# Designing a minibinder for a MutT/nudix family protein

The target is a MutT/nudix family protein from Bacillota.

Target sequence: MGYIMDLRKELPNPHRQLIMCSAGIIIIDKKGRVLLQKRTDNNKWGLPGGSLELGESFEEAAIREAYEEVGLKVKSLSLFNVYSGKECYNKYPNGDEIYNASSIFISNDYEGEVVLDGEESADAVFFNKIDIPPLEEVNPPDRIVIKDIIEKLNIEKYI

Starting binder sequence: SMDDELSPEQRVMKRLRALSRRMARRGEDPGAETGEGALFRRLLARLRRFLASGESSPEIAAGMRELLAELERRFPAFFAAQ

Folding the sequences together gives this model.
């Protein structure tokens, strides 16, 4: 997301509210477990994902982030849901405000094994749906998606 | 994660630094046919492409060059074989 940071440097009010585009991905293993990643900055759980780079489609960003964050090469995916609006607001500690417009994909078709970038902590774990951490342990922007996973995702469709 | 404003260069640097430290502690080879080796090489290739583009700010470009030098010191056999 160099685009947003660079844009803010050029704005008369660098803290003004902006829209940022992101992609995330629900990765489901053969046992129907959902991959979550624990953030090192706040110790909260979330989905693999991140901001679009210039020229990327949402699908391309989701595939790139899955590989670069958790080491999995996604071969096919489908759209789970799109999230935008008031519930996708975030204010960073430096005062910058963003509304994140995100497409969340789902895949059970990938290669590789999770690659952890932390040595003695679980940076990525496959959870049974019933064992997904409570929302207070989830990164605030990811809560709306995790809530939908718990309430709406039909796991049988992907095993 | 979907919720930071870091530039693509900064995210690559963060991930590559973390991966390289873990690999060094385990004695792992960036050239190996492992998941960690493959990810290291992909992130390194991205870092090199950002440097070659000339489009990064001077501060970010300096950080990337510093990281590259650090990696060369940490994995001298791998970089000598390049």
């Amino acid at each position: 997301m160099g685009y947003i940071m660079d844009l803010r440097k050029e704005l008369p009010n660098p803290h003004r509210q902006l829209i940022m585009c992101s992609a995330g991905i629900i990765i489901i293993d053969k046992k129907g477990r959902v991959l979550l990643q624990k953030r090192t900055d706040n110790n909260k759980w979330g989905l693999p994902g991140g901001s679009l780079e210039l020229g990327e489609s949402f699908e391309e960003a989701a595939i790139r982030e899955a590989y670069e964050e958790v080491g999995l090469k996604v071969k096919s995916l489908s759209l789970f849901n799109v999230y935008s609006g008031k519930e996708c607001y975030n204010k960073y500690p430096n005062g910058d405000e963003i509304y994140n417009a995100s497409s969340i994909f789902i895949s059970n078709d990938y290669e590789g094994e999770v690659v952890l970038d932390g040595e003695e902590s679980a940076d990525a774990v496959f959870f049974n749906k019933i064992d997904i951490p409570p929302l207070e342990e989830v990164n605030p922007p990811d809560r709306i998606v995790i809530k939908d996973i718990i309430e709406k995702l039909n796991i049988e469709k992907y095993i | 994660s979907m919720d930071d404003e870091l530039s693509p260069e900064q995210r690559v640097m963060k991930r590559l630094r973390a991966l390289s430290r873990r690999m060094a502690r385990r004695g792992e080879d960036p050239g190996a046919e492992t998941g960690e080796g493959a990810l290291f090489r992909r992130l390194l290739a991205r870092l090199r492409r950002f440097l070659a583009s000339g489009e990064s700010s001077p501060e970010i470009a300096a950080g990337m060059r510093e990281l590259l030098a650090e990696l060369e010191r940490r994995f001298p056999a791998f970089f000598a074989a390049q």

All structures here are computed models of the binder with its target, and all binding outcomes are predictions drawn from them, not measurements.

## The binder's N-terminal loop

Q: The starting binder is the first parent sequence. What does p.Glu5Lys, a charge reversal in its N-terminal loop, do?

A: The change is expected to reduce affinity, so the parent sequence stays. Binder Glu5 forms a salt bridge with target Arg8 and rests against Ile4 and Tyr92, though it also lies near the target's acidic Asp96. With lysine, the binder cannot be placed reliably. Trading attraction to Arg8 for repulsion may cost more than a positive charge near Asp96 returns.

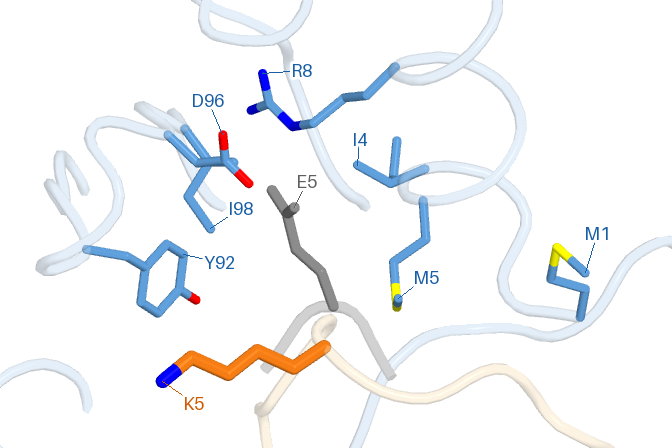
The p.Glu5Lys change, with the old side chain in gray, the new one in orange, and target residues including Ile4, Arg8, Tyr92 and Asp96 in blue. These views use one predicted model apiece and draw its polar contacts as dashes; only those that persist from model to model count as bonds in the text.

Q: How does p.Asp4Val, which puts a small hydrophobic side chain one position earlier, fare?

A: Predicted affinity is essentially unchanged, and valine is not kept. Like aspartate, it only grazes target Met20, Ser51 and Tyr92, while binder Ser1 and Met2 lose some contacts. Removing the charge here seems to achieve little by itself.

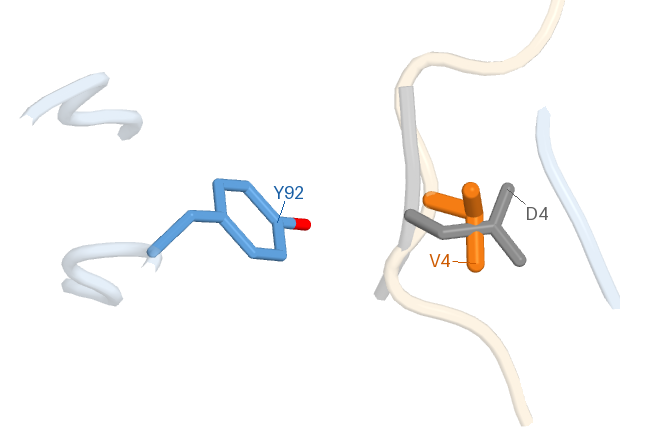
The p.Asp4Val change beside target Tyr92.

Q: What about an aromatic ring at the same position, p.Asp4Tyr?

A: This design is expected to enhance affinity and becomes the parent sequence. Binder Tyr4 nestles among target Ile4, Met5, Arg8, Met20, Tyr92, Asp96 and Ile98, and hydrogen-bonds to Arg8 and Asp96. Since valine makes no difference, the likely advantage is reach: the ring extends to a largely hydrophobic patch, and its hydroxyl suits the polar residues there.

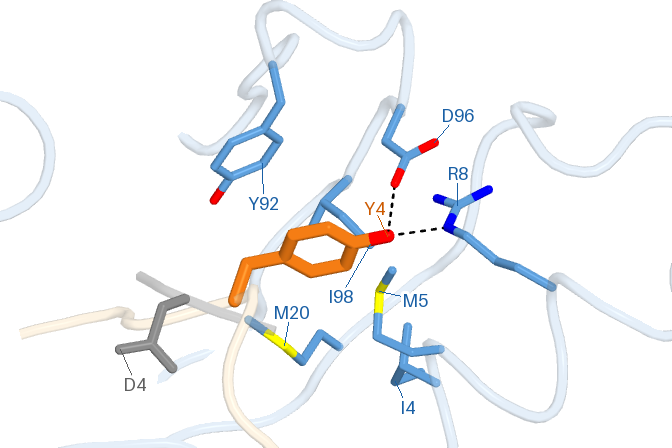
The p.Asp4Tyr change among target Ile4, Met5, Arg8, Met20, Tyr92, Asp96 and Ile98.

## The helices facing target Tyr67, Glu68 and Asp117

Q: With Tyr4 in place, what follows from p.Arg42Tyr in the binder's second helix?

A: Affinity is expected to be greatly enhanced, and Tyr42 is carried forward. Binder Arg42 lies against target Tyr67 and forms a salt bridge with Glu68. Tyrosine gives up that bridge but presses against both residues. Its broad ring may fit this surface well enough to outweigh that loss and others, including the bridge from binder Arg11 to target Glu65.

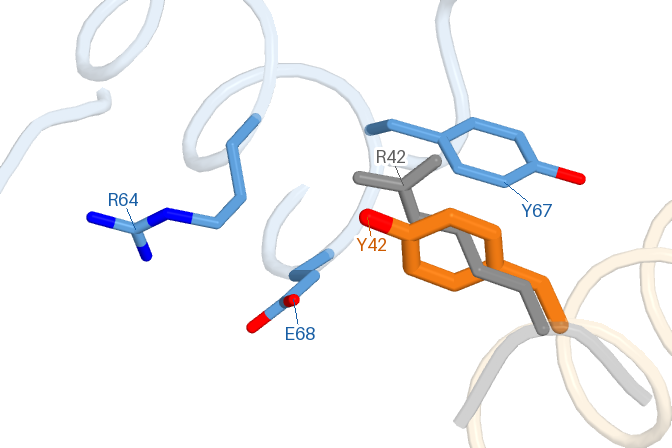
The p.Arg42Tyr change with target Arg64, Tyr67 and Glu68.

Q: One turn back along that helix, what does p.Ala38Glu do?

A: It is expected to leave affinity about level, so the parent sequence keeps alanine. Binder Ala38 scarcely reaches target Tyr67, whereas glutamate forms a salt bridge with target Lys73. Charged groups shed favorable contacts with water when they pair, which may explain why the bridge adds no clear benefit.

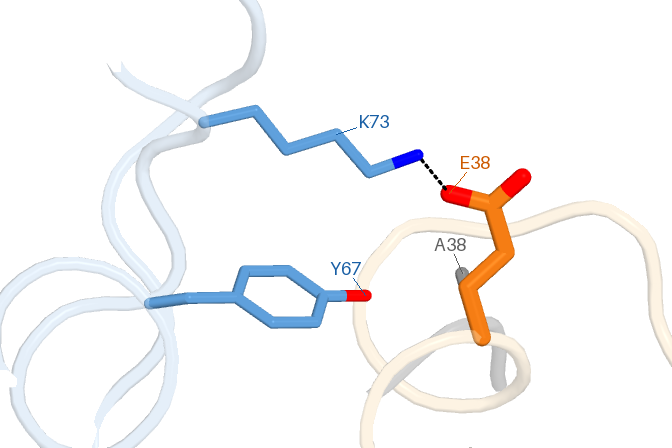
The p.Ala38Glu change near target Tyr67 and Lys73.

Q: In the binder's first helix, how does the short polar side chain of p.Arg15Ser fare?

A: A large reduction in affinity is expected, and the change is dropped. Although close to the target's positive Arg64, binder Arg15 forms salt bridges with target Glu65, Glu68, Glu69 and Glu120. The serine design yields no dependable binding arrangement. Serine has neither the length nor the charge to engage this acidic cluster, which suggests that arginine serves as an anchor.

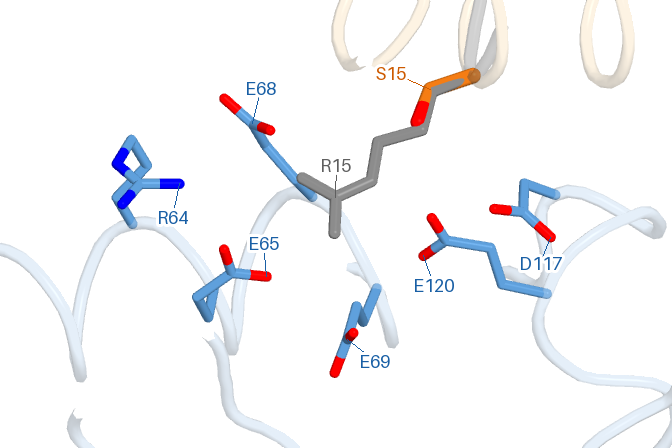
The p.Arg15Ser design laid onto the parent's pose, with target Arg64, Glu65, Glu68, Glu69, Asp117 and Glu120.

Q: What happens when p.Ala18Lys adds a positive charge further along the first helix?

A: The change is expected to reduce affinity and is not kept. Binder Ala18 sits against target Asp117 and Glu119. Lysine pairs with neither acid and only brushes target Thr40. Opposite charges nearby are apparently not enough when a long side chain gives up the close fit of a short one.

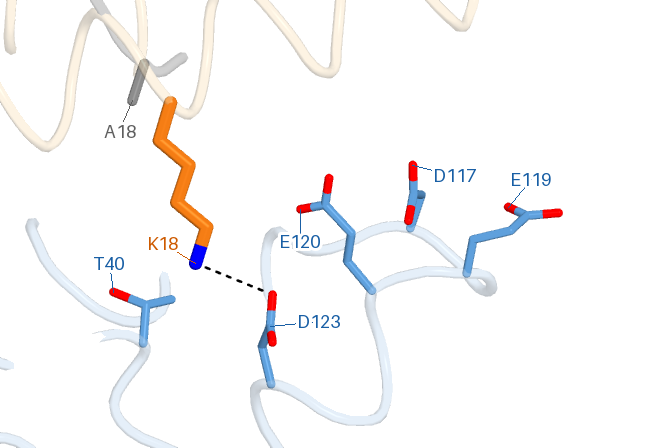
The p.Ala18Lys change with target Thr40, Asp117, Glu119, Glu120 and Asp123.

Q: How does p.Arg46Tyr, one turn beyond binder Tyr42, compare with the parent sequence?

A: It is expected to reduce affinity sharply, so arginine stays. Binder Arg46 bridges to target Glu53 and Glu68, despite the nearby target Arg64. With tyrosine, the binder's placement becomes uncertain. The exchange that suits position 42 does not transfer here, probably because this position depends on charge pairing.

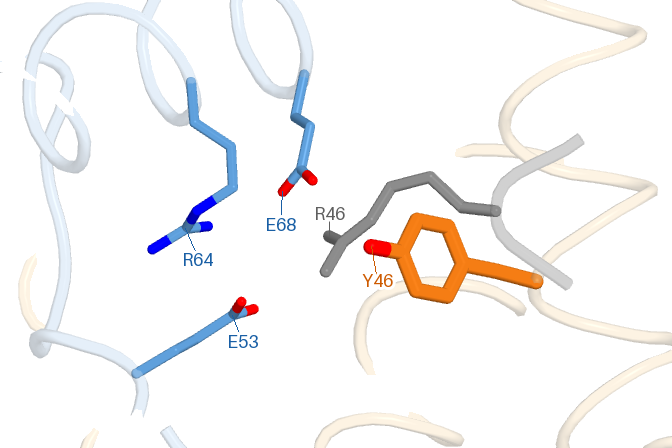
The p.Arg46Tyr change with target Glu53, Arg64 and Glu68.

Q: Back at binder position 18, what does the hydrophobic p.Ala18Leu do?

A: Predicted affinity is greatly reduced, and the parent sequence stands. Leucine keeps alanine's contact with target Asp117 but loses Glu119. Gains elsewhere, such as a salt bridge from binder Asp3 to target Arg39, do not compensate. Together with lysine, this suggests a preference for a small residue, with a branched, nonpolar side chain especially ill suited to the acidic loop.

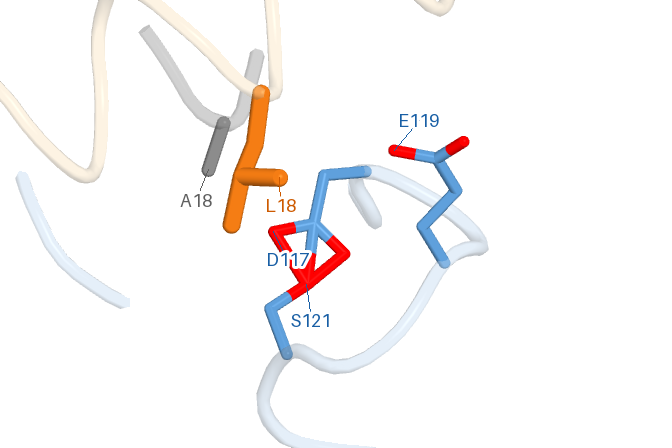
The p.Ala18Leu change beside target Asp117, Glu119 and Ser121.

## Around target Val115

Q: What is the effect of p.Leu39Lys in the binder's second helix?

A: No appreciable shift in affinity is expected, and leucine stays. Binder Leu39 leans on target Tyr67 and Val115. Lys39 lies against target Glu68 and Val115 and hydrogen-bonds to their backbones, while its own backbone bonds to Tyr67. These polar contacts seem to be a roughly even trade for leucine's hydrophobic fit.

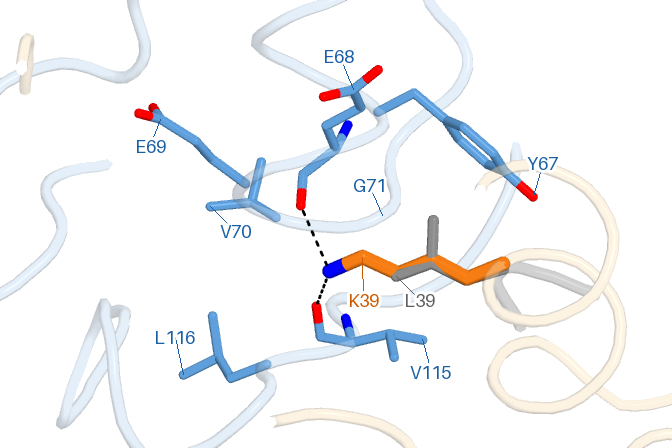
The p.Leu39Lys change among target residues including Tyr67, Glu68 and Val115.

Q: What comes of giving binder position 35 a side chain, with p.Gly35Val?

A: This design is expected to reduce affinity substantially and is set aside. Glycine hardly meets target Val115, while valine makes direct contact with it. That contact does not explain the result. The added bulk might shift the helices, since binder Arg11 now lies near both the like-charged target Arg64 and the oppositely charged Glu65.

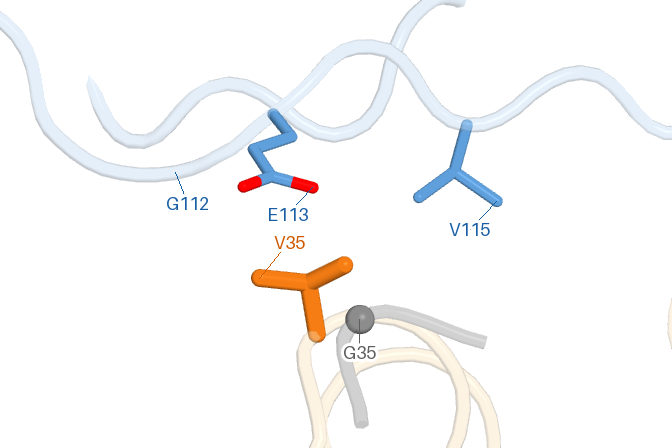
The p.Gly35Val change with target Gly112, Glu113 and Val115.

Q: And what of p.Glu36Ala, at the neighboring binder position?

A: The change is expected to enhance affinity, and Ala36 joins Tyr4 and Tyr42 in the parent sequence. Binder Glu36 rests against target Val115, whereas alanine only skims it, so no new contact accounts for the gain. Possibly it helps to remove a negative charge beside a hydrophobic residue on a generally acidic surface. Alanine also favors helix formation.

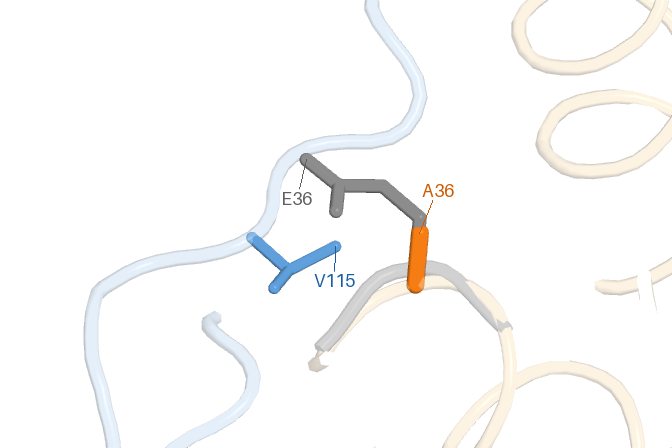
The p.Glu36Ala change beside target Val115.

## The helices and the target's charged side chains

Q: How does p.Arg46Tyr fare now that the parent sequence carries Ala36?

A: Again a large reduction in affinity is expected, and Arg46 is retained. This time tyrosine can be placed, but it makes only glancing contact with target Glu53, Arg64 and Glu68. Arginine's salt bridges vanish, as does the hydrogen bond from binder Tyr4 to target Arg8. The repeat strengthens the inference that positive charge matters here.

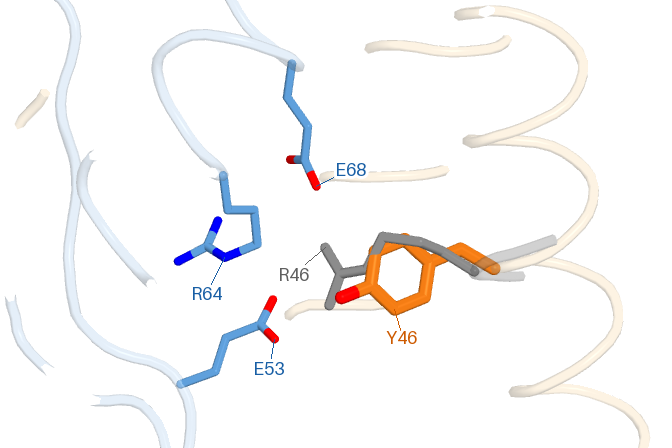
The p.Arg46Tyr change near target Glu53, Arg64 and Glu68.

Q: What does p.Arg21Val do in the binder's first helix?

A: It is expected to reduce affinity and is not carried forward. Binder Arg21 forms a salt bridge with target Glu119, while valine has no lasting contact with the target. Binder Ala18 also loses touch with target Asp117, so arginine may help hold this stretch of helix against the acidic loop.

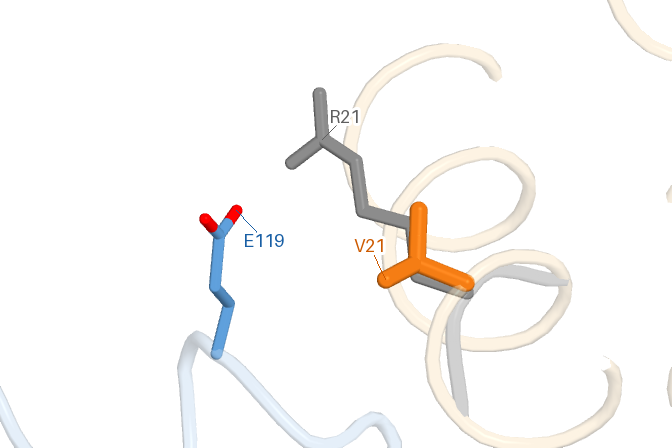
The p.Arg21Val change beside target Glu119.

Q: What does p.Ala38Glu do on the current parent sequence?

A: Expected affinity once more stays about the same, and Ala38 remains. As before, a faint contact with target Tyr67 gives way to a salt bridge with target Lys73. The bridge appears with both parents but brings no clear advantage to either.

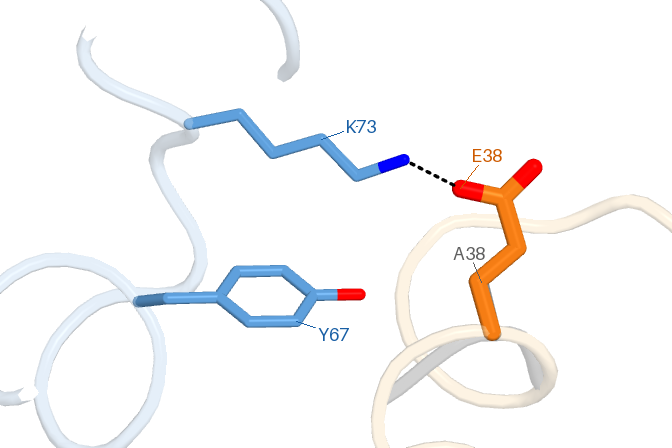
The p.Ala38Glu change with target Tyr67 and Lys73.

## The tip of the N-terminal loop

Q: How does an aromatic side chain near the binder's N-terminus, p.Met2Tyr, fare?

A: Predicted affinity holds roughly steady, so methionine stays. In this parent sequence, binder Met2 has only a marginal contact with target Arg39, while tyrosine settles against target Gly50. Met2 has different partners in the starting design, which hints that this tip is loosely positioned and contributes little.

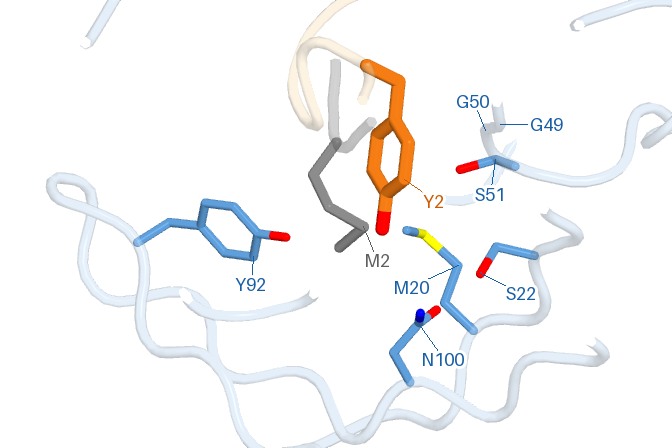
The p.Met2Tyr change among target residues including Met20, Ser22, Gly50 and Tyr92.

## The interface as a whole

The best design overall is p.Asp4Tyr/p.Glu36Ala/p.Arg42Tyr. Its interface is modeled with confidence, and together its changes are expected to enhance affinity greatly over the start.

Final binder sequence: SMDYELSPEQRVMKRLRALSRRMARRGEDPGAETGAGALFRYLLARLRRFLASGESSPEIAAGMRELLAELERRFPAFFAAQ

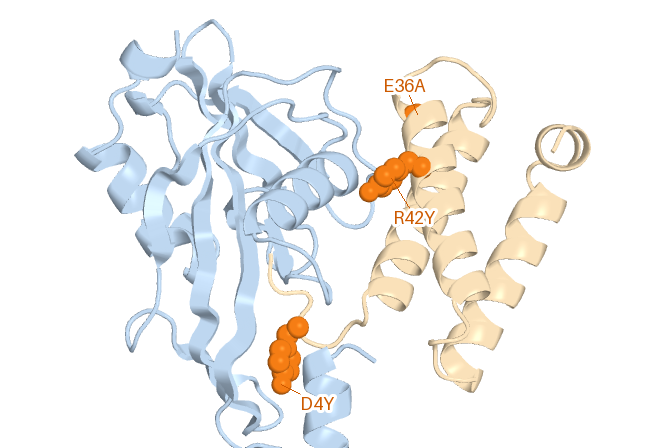
The whole final complex, with the target in pale blue, the binder in pale orange, and the side chains that differ from the start as orange spheres.

The predictions favor a binder that meets this target's glutamates with long, positive side chains. Binder Arg15 engages target Glu65, Glu68, Glu69 and Glu120, and binder Arg46 engages target Glu53 and Glu68. Binder Arg21 makes a smaller contribution at target Glu119.

They also favor tyrosine where a ring has a surface to lie on: at binder position 4, in the patch around target Met20, Tyr92 and Ile98, with hydrogen bonds to Arg8 and Asp96, and at binder position 42, against target Tyr67 and Glu68. Small residues are preferred opposite the target loop from Val115 to Glu119, namely binder Ala18, Gly35 and Ala36. Binder positions 2, 38 and 39 tolerate the alternatives tried without a clear gain.

The changes to avoid, by these predictions, are stripping the charge from binder Arg15, Arg21 or Arg46, reversing it at Glu5, and adding bulk at positions 18 or 35.